Engineer: The target is small ribosomal subunit protein eS24 from Thermofilaceae: MSQSTLKIISERVNRMVPRREIIVEIEHWGGGTPTRQQIVETVRNILNLPSSDVVVVRKILTSYGACVTRAYIHVYDSESRARAFEPKYILKRNGLVQEQQQQG

The starting nanobody, numbered sequentially along its chain, is: EVQLVESGGGLVQPGGSLRLSCAASGFTLKNSTMAWFRQAPGKEREGVSGIRISDGSTYYADSVKGRFTISSDNAKNTVYLQMNSLRPEDTAVYYCARIVRLQRGSTYFTFTFYWGKGTLVTVSS

Here is the predicted structure of the unmutated complex.
Amino acid sequence: MSQSTLKIISERVNRMVPRREIIVEIEHWGGGTPTRQQIVETVRNILNLPSSDVVVVRKILTSYGACVTRAYIHVYDSESRARAFEPKYILKRNGLVQEQQQQG
Amino acid sequence: EVQLVESGGGLVQPGGSLRLSCAASGFTLKNSTMAWFRQAPGKEREGVSGIRISDGSTYYADSVKGRFTISSDNAKNTVYLQMNSLRPEDTAVYYCARIVRLQRGSTYFTFTFYWGKGTLVTVSS
């Protein structure tokens, strides 16, 4: 049974948006490099984020030795705020592109 | 002993549906975080969906949003993955997982995963 760690390297609140801007390091996840969705799951669960929060992974870097992944993350209080402030290519990578608004 | 047993896999045509089940024993789902992962031949294991039982919050990989639904039945100690509109690229072994968090401080956390044995889903035309 292996253990992994998540460390918050820095956290800043951008009050103009608002959003949290967080850099985390994850010591490897089950012996492999985590995927974007694994990073989102880890951040949401380990930091106990509310279900309404939207996690946007901006950048993922794996350090030498392949044991640590650094992720640059923005956390918004809604999808509409994330769509307002993130570039479309970031929204697309995070599955936040909205094709057609539906009623109801 | 903690065990996760997946079932419901099988062969299905494109556009079809399957419902996967993950029966948990050795712990109660209450306050657990559970997830589905999958691994296609020659590829890395990837996250599909997850659920935090305490507040019902869910997440989905981009590739499955709108087609897959994760749910739980705490009375049966079971997590489900409803898979609709299946595609050949959904072919994989699907794994149920439990994420166990240990909190050591405000900026440093440890965690681990417990894995089921997996259930094979084949989507072929």
């Amino acid at each position: 049974m292996s253990q992994s760690t998540l460390k918050i390297i820095s956290e800043r609140v951008n009050r103009m948006v608002p959003r949290r801007e967080i850099i985390v390091e994850i010591e490897h996840w089950g012996g492999g490099t985590p995927t974007r969705q694994q990073i989102v799951e880890t951040v949401r669960n380990i930091l106990n984020l509310p279900s309404s929060d939207v996690v946007v992974v901006r950048k993922i870097l794996t350090s030498y030795g392949a044991c640590v992944t650094r992720a640059y993350i923005h956390v918004y209080d809604s999808e509409s705020r994330a769509r307002a402030f993130e570039p479309k290519y970031i929204l697309k990578r995070n599955g936040l592109v909205q094709e057609q608004q539906q009623q109801g | 002993e903690v065990q996760l047993v997946e079932s419901g896999g099988g062969l299905v045509q494109p556009g079809g549906s399957l419902r996967l089940s993950c029966a948990a024993s050795g712990f109660t789902l209450k306050n657990s975080t559970m997830a589905w992962f999958r691994q296609a031949p020659g590829k890395e294991r990837e996250g599909v969906s997850g659920i935090r039982i305490s507040d019902g919050s869910t997440y989905y990989a981009d590739s499955v949003k709108g087609r897959f639904t994760i749910s739980s039945d705490n009375a049966k100690n079971t997590v489900y993955l409803q898979m609709n509109s299946l595609r050949p690229e959904d072919t994989a072994v699907y794994y149920c997982a439990r994420i166990v968090r240990l909190q050591r401080g405000s900026t440093y956390f440890t965690f681990t995963f417990y894995w089921g044995k997996g259930t094979l889903v084949t989507v072929s035309s």

Analyst: Every structure and every shift in binding here comes from a computational prediction, not a measurement.

Engineer: What happens with tyrosine 108 to methionine and phenylalanine 113 to tyrosine in the binder?

Analyst: It is a predicted loss. In the starting design, Tyr108 lies against the target's Thr5 and Lys7, and Phe113 against its Trp29. The variant has no reliable pose, and neither change can be blamed alone.

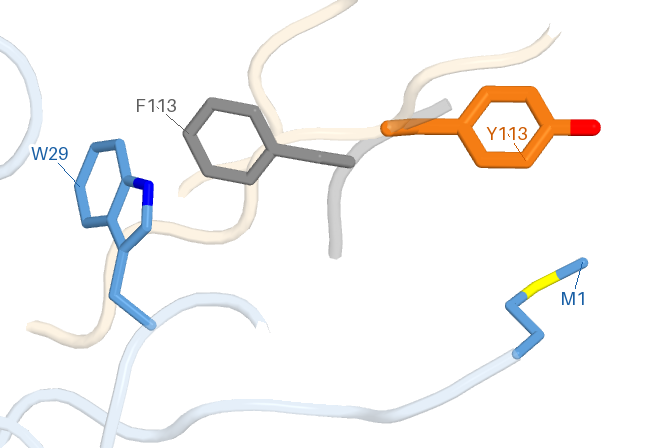
Phenylalanine 113 to tyrosine on the starting pose, with the old side chain gray, the new one orange, and target Met1 and Trp29 blue. These views use one predicted model apiece and draw its polar contacts as dashes; a bond that most other predictions lack is treated as absent in the text.

Engineer: What about threonine 107 to valine?

Analyst: That is predicted to be harmful. Thr107 touches target Ile8, and their backbones share a hydrogen bond. Valine is similar in shape but lacks the hydroxyl, so polarity may matter here, though the variant's placement is too uncertain to tell.

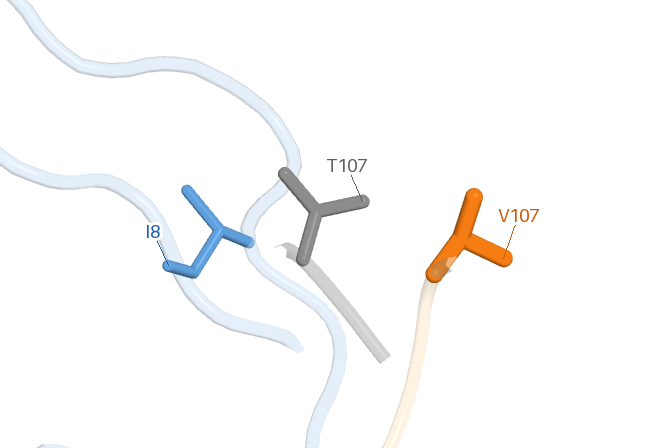
Threonine 107 to valine on the starting pose, beside target Ile8.

Engineer: And arginine 101 to aspartate with threonine 110 to valine?

Analyst: The result is a poorer predicted binder. Arg101 hydrogen-bonds to the backbone of target Asn45 and rests on Ile46, while Thr110 meets target Thr5. Aspartate may be too short to stand in for arginine, but no dependable pose emerges.

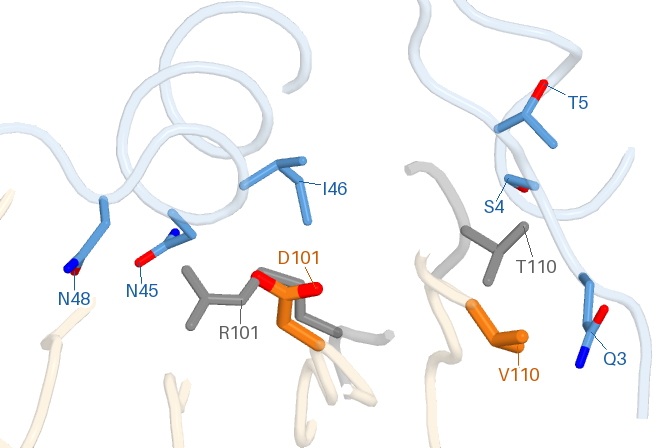
Arginine 101 to aspartate and threonine 110 to valine on the starting pose, near target Thr5, Asn45 and Ile46.

Engineer: Suppose arginine 101 to lysine comes with phenylalanine 113 to aspartate.

Analyst: Again a predicted loss, with no clear binding position. Lysine keeps the positive charge near target Asn45, while aspartate replaces the ring against target Trp29 with an acid. Either could contribute.

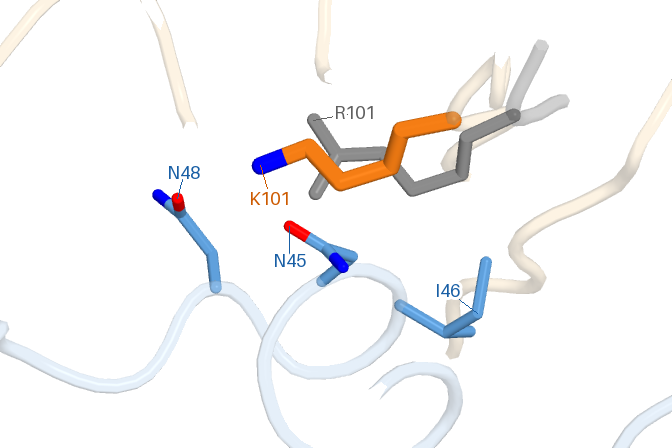
Arginine 101 to lysine on the starting pose, near target Asn45, Ile46 and Asn48.

Engineer: How does arginine 101 to tyrosine fare?

Analyst: It brings a large predicted gain and becomes the parent sequence. Tyr101 gives up arginine's hydrogen bond but lies against Thr42, Asn45 and Ile46 on the target's helix, which suggests a broad ring suits that surface. Binder Phe113 also gains a backbone bond to target Ser2, although some packing elsewhere disappears.

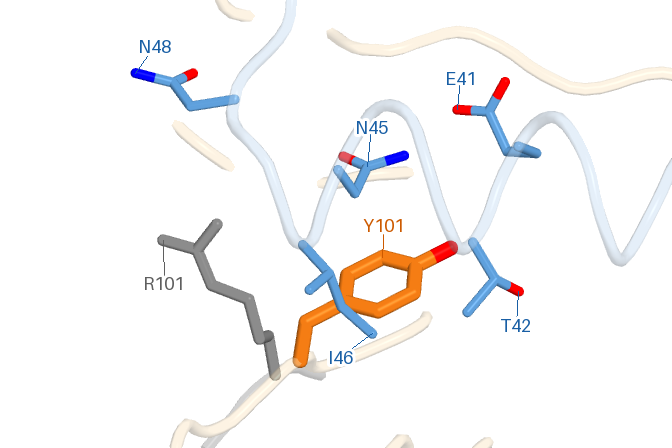
Arginine 101 to tyrosine, with target Thr42, Asn45 and Ile46.

Engineer: From there, what do arginine 52 to alanine and threonine 110 to serine do?

Analyst: They are predicted to be very harmful. Arg52 hydrogen-bonds to the backbones of target Arg44 and Leu49, despite the like charge of Arg44, and Thr110 now touches target Gln3. Alanine cannot make those bonds, which may be why the variant cannot be placed reliably, but serine could also matter.

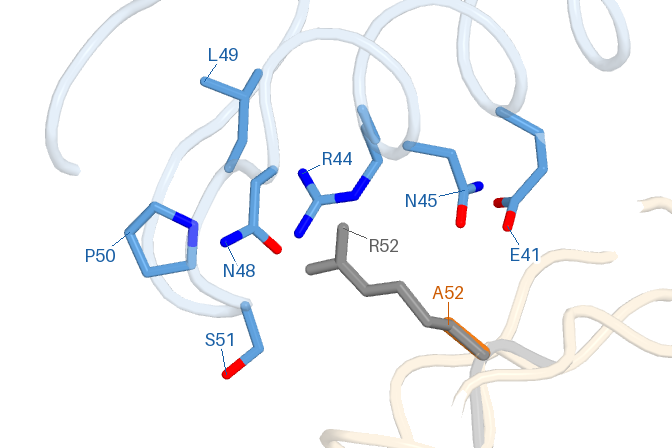
Arginine 52 to alanine on the parent's pose, near target Arg44, Asn48 and Leu49.

Engineer: What about tyrosine 59 to leucine, threonine 107 to serine and tyrosine 114 to lysine?

Analyst: Together they give a predicted loss. Leu59 touches target Arg44, whereas tyrosine covers Gln37 and Glu41. Ser107 keeps the backbone bond to target Ile8 without the packing, and Lys114 only grazes target Met1, where tyrosine rests. The backbone bond to target Ser2 also goes. Removing two rings may cost useful surface.

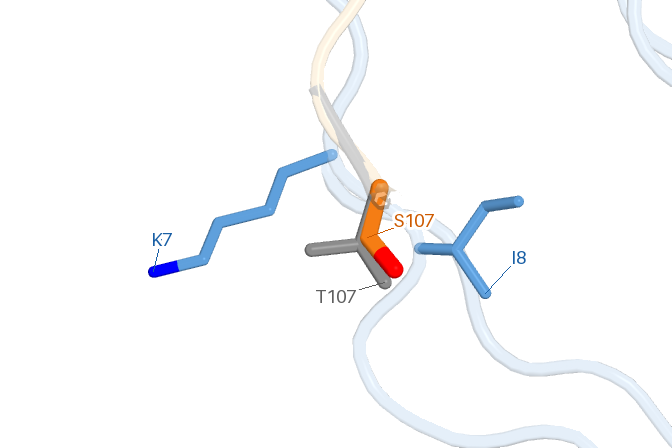
Threonine 107 to serine, with target Lys7 and Ile8.

Engineer: How about arginine 52 to aspartate with phenylalanine 111 to glutamate?

Analyst: That is a large predicted loss, with no trustworthy pose. Phe111 pairs its backbone with target Ser4 and nestles among Thr5, Ile26 and Thr42, where a charge is probably costly to bury. Aspartate also cannot donate the hydrogen bonds that Arg52 does.

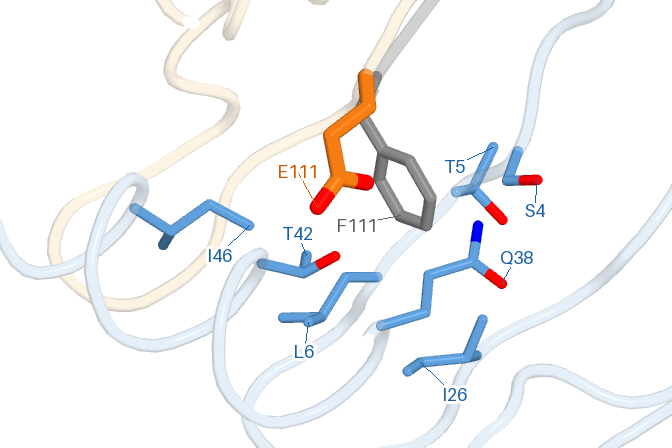
Phenylalanine 111 to glutamate on the parent's pose, among target Ser4, Thr5, Ile26 and Thr42.

Engineer: And threonine 107 to serine alone?

Analyst: It is predicted to be harmless, with no real gain, so the parent sequence stays. The backbone bond to target Ile8 survives, and threonine's extra packing seems dispensable. That points to position 59, 114 or both for the earlier triple variant's loss.

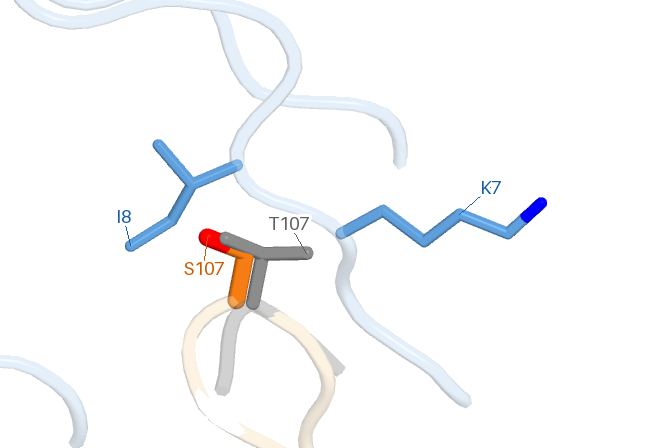
Threonine 107 to serine, beside target Lys7 and Ile8.

Engineer: What if threonine 33 to alanine accompanies threonine 107 to serine?

Analyst: This is a better predicted binder, and both changes enter the parent sequence. Ala33 rests against target Asn45 instead of hydrogen-bonding to it, while Ser107 keeps its backbone bond. The pose shifts: binder Ser57 bonds to target Ser51, and binder Lys65 forms a salt bridge with target Glu79, though the Ser2 bond and Tyr101's contact with Thr42 go. Since serine alone is neutral, alanine or the combination probably drives the gain.

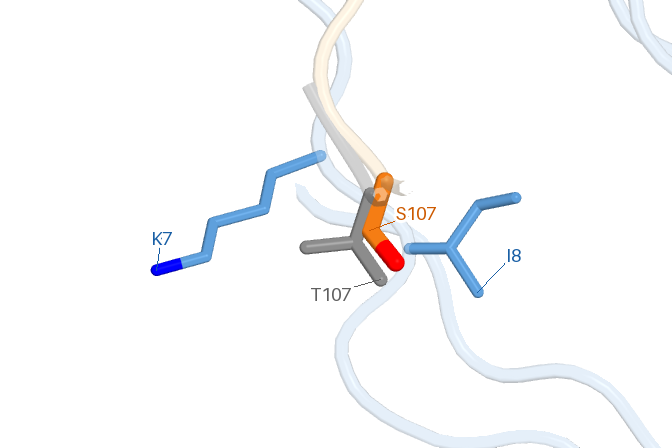
Threonine 107 to serine, next to target Lys7 and Ile8.

Engineer: What comes of isoleucine 99 to leucine, tyrosine 108 to glutamate and phenylalanine 109 to tyrosine?

Analyst: They are predicted to be helpful, and all three are kept. Leu99 sits against target Glu41, Thr42 and Asn45, where isoleucine only brushes the helix. Glu108 touches target Lys7 as well as Thr5, plausibly helped by opposite charges. Tyr109 retains the backbone bond to target Leu6 and packing with Ile46, but loses packing with Leu6 and Ile8. No single change can take the credit.

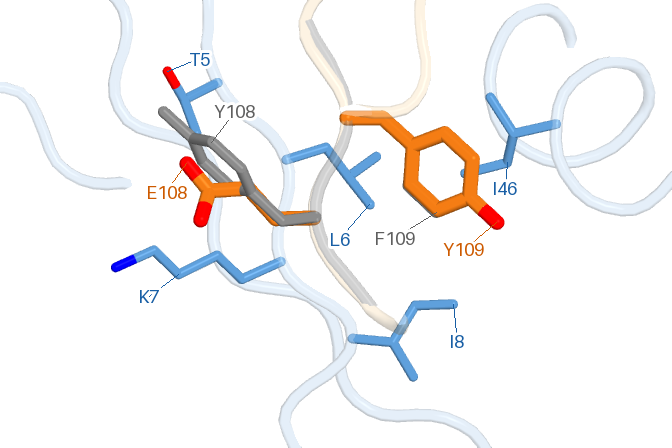
Phenylalanine 109 to tyrosine and tyrosine 108 to glutamate, with target Thr5, Leu6, Lys7 and Ile46.

Engineer: And serine 107 to threonine with threonine 110 to isoleucine?

Analyst: The predicted loss is large. Position 107 lets go of target Ile8, and Ile110 leaves target Gln3 for Met1, making backbone bonds to Ser2 and Ser4. The binder's CDR3 loop appears to slip along the target's strand. Threonine 107 is tolerated in earlier designs, so isoleucine is the likelier cause.

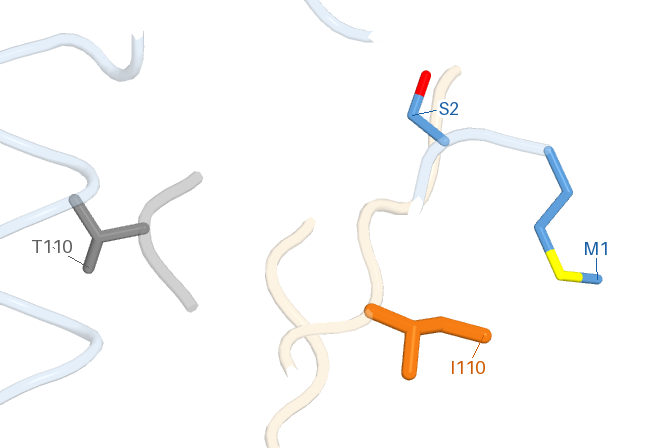
Threonine 110 to isoleucine, with the parent laid onto the new pose, near target Met1 and Ser2.

Engineer: What about arginine 52 to glycine, tyrosine 109 to phenylalanine and phenylalanine 113 to leucine?

Analyst: That makes a far poorer predicted binder, with no settled position. In the parent sequence, Arg52 bonds to target Asn48 and the Leu49 backbone, and Phe113 covers target Gln38 and Glu41. Phenylalanine 109 serves in earlier designs, so suspicion falls on the other two changes.

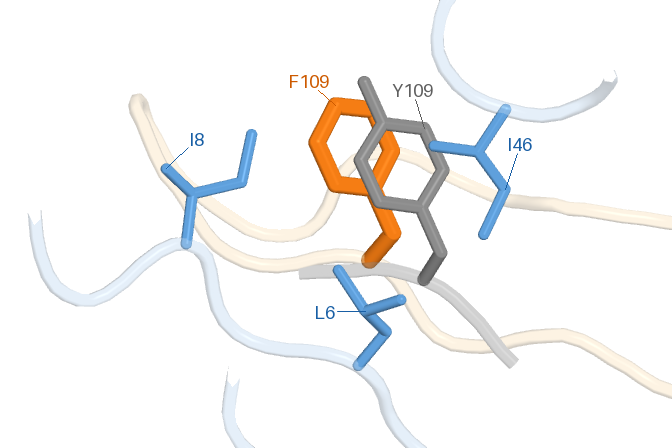
Tyrosine 109 to phenylalanine, with target Leu6, Ile8 and Ile46.

Engineer: How do valine 100 to threonine, leucine 102 to lysine and arginine 104 to isoleucine fare?

Analyst: They are predicted to be neutral and are not kept. Positions 100 and 102 make no lasting target contact either way, and position 104 loses only a glancing touch on target Gln3. Binder Tyr59 gains contact with target Glu41, without evident benefit.

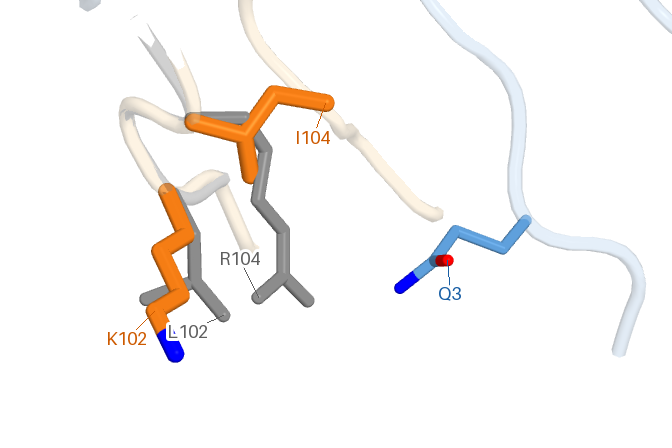
Arginine 104 to isoleucine and leucine 102 to lysine, with target Gln3.

Engineer: What does threonine 110 to tyrosine do?

Analyst: It causes a large predicted loss. Tyr110 adds target Met1 to its Gln3 contact and, like isoleucine, bonds to the Ser2 and Ser4 backbones. Meanwhile binder Glu108 loses target Thr5, and binder Tyr114 loses Met1. A bulkier residue here seems to pull the strand pairing out of register.

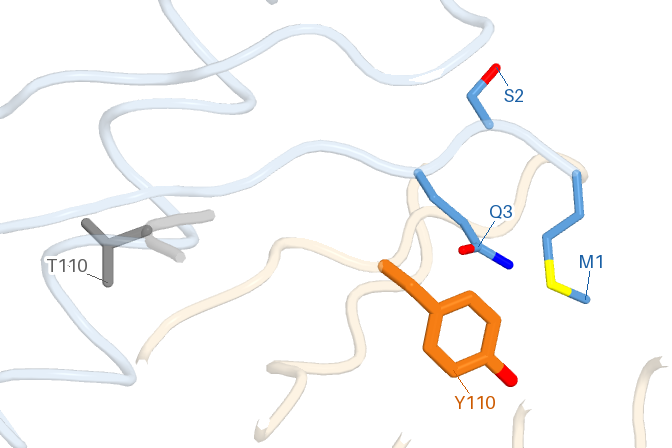
Threonine 110 to tyrosine, with the parent laid onto the new pose, near target Met1, Ser2 and Gln3.

Engineer: And tyrosine 59 to tryptophan with glutamate 108 to methionine?

Analyst: Predicted binding hardly moves, so the parent sequence stands. Trp59 trades packing on target Arg44 for a hydrogen bond to Glu41, and Met108 keeps target Thr5 but loses Lys7. The charge at 108 looks optional, unless the two changes offset each other.

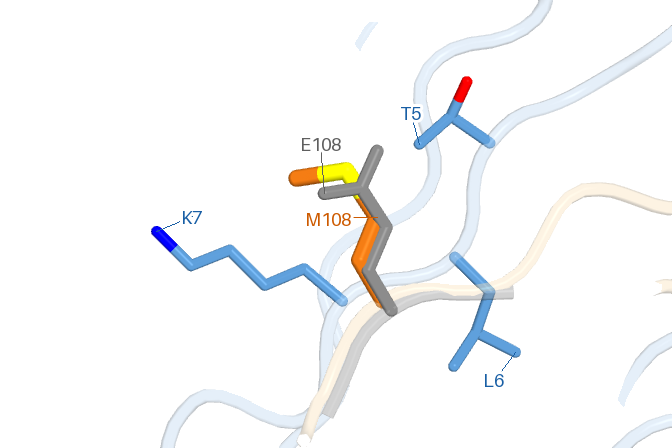
Glutamate 108 to methionine, with target Thr5, Leu6 and Lys7.

Engineer: What about phenylalanine 113 to glutamine?

Analyst: It is predicted to be very harmful. The ring lies across target Gln38 and Glu41, and without it no reliable pose appears. Although those neighbors are polar, they seem to favor a flat surface over a flexible amide.

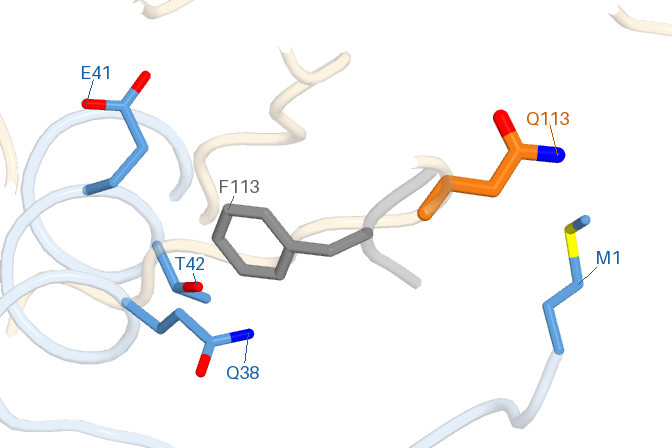
Phenylalanine 113 to glutamine on the parent's pose, near target Gln38, Glu41 and Thr42.

Engineer: How about aspartate 55 to asparagine, serine 57 to arginine and tyrosine 109 to glutamine?

Analyst: A large predicted loss follows, and the placement is uncertain. Asp55 only skims target Asn48, but Ser57 bonds to target Ser51 and Tyr109 rests on target Ile46. Crowding by arginine or removal of the ring could each explain it.

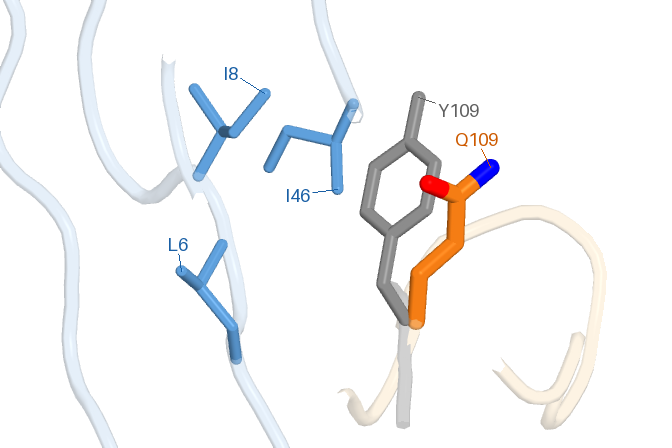
Tyrosine 109 to glutamine on the parent's pose, near target Leu6, Ile8 and Ile46.

Engineer: And serine 57 to asparagine with leucine 102 to lysine?

Analyst: The pair is predicted to be harmless but no better, and is not kept. Asn57 swaps the hydrogen bond for packing against target Pro50 and Ser51, apparently an even trade. Position 102 still makes no consistent contact.

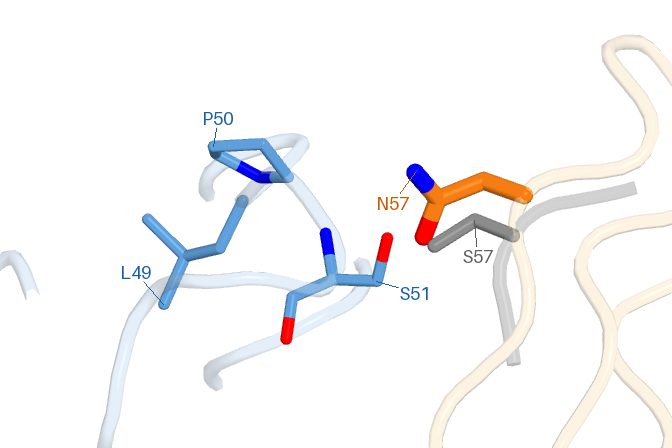
Serine 57 to asparagine, with target Leu49, Pro50 and Ser51.

Engineer: Which design is best overall?

Analyst: The one carrying Ala33, Leu99, Tyr101, Ser107, Glu108 and Tyr109, a far better predicted binder than the start: EVQLVESGGGLVQPGGSLRLSCAASGFTLKNSAMAWFRQAPGKEREGVSGIRISDGSTYYADSVKGRFTISSDNAKNTVYLQMNSLRPEDTAVYYCARLVYLQRGSSEYTFTFYWGKGTLVTVSS

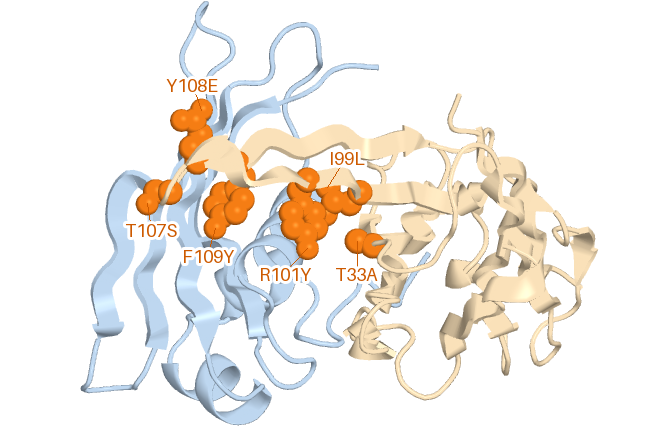
The final complex, with the target pale blue, the binder pale orange and side chains that differ from the start as orange spheres.

Engineer: What does this target want from a binder?

Analyst: The predictions favor a CDR3 that pairs with the target's strand, through backbone bonds from binder positions 107, 109 and 111 to target Ile8, Leu6 and Ser4. They favor serine or threonine at 107, threonine at 110 and rings at 109 and 111. Against the target's helix, tyrosine at 101 and phenylalanine at 113 have the clearest support, while Ala33 and Leu99 are supported only in combinations. Binder Arg52, reaching target Asn48 and Leu49, looks worth keeping, though it is never changed alone. Positions 100, 102 and 104 appear tolerant. The changes to avoid are bulk at 110, valine at 107, glutamine at 113 and, less certainly, charged or flexible polar residues in place of the rings at 109, 111 and 114.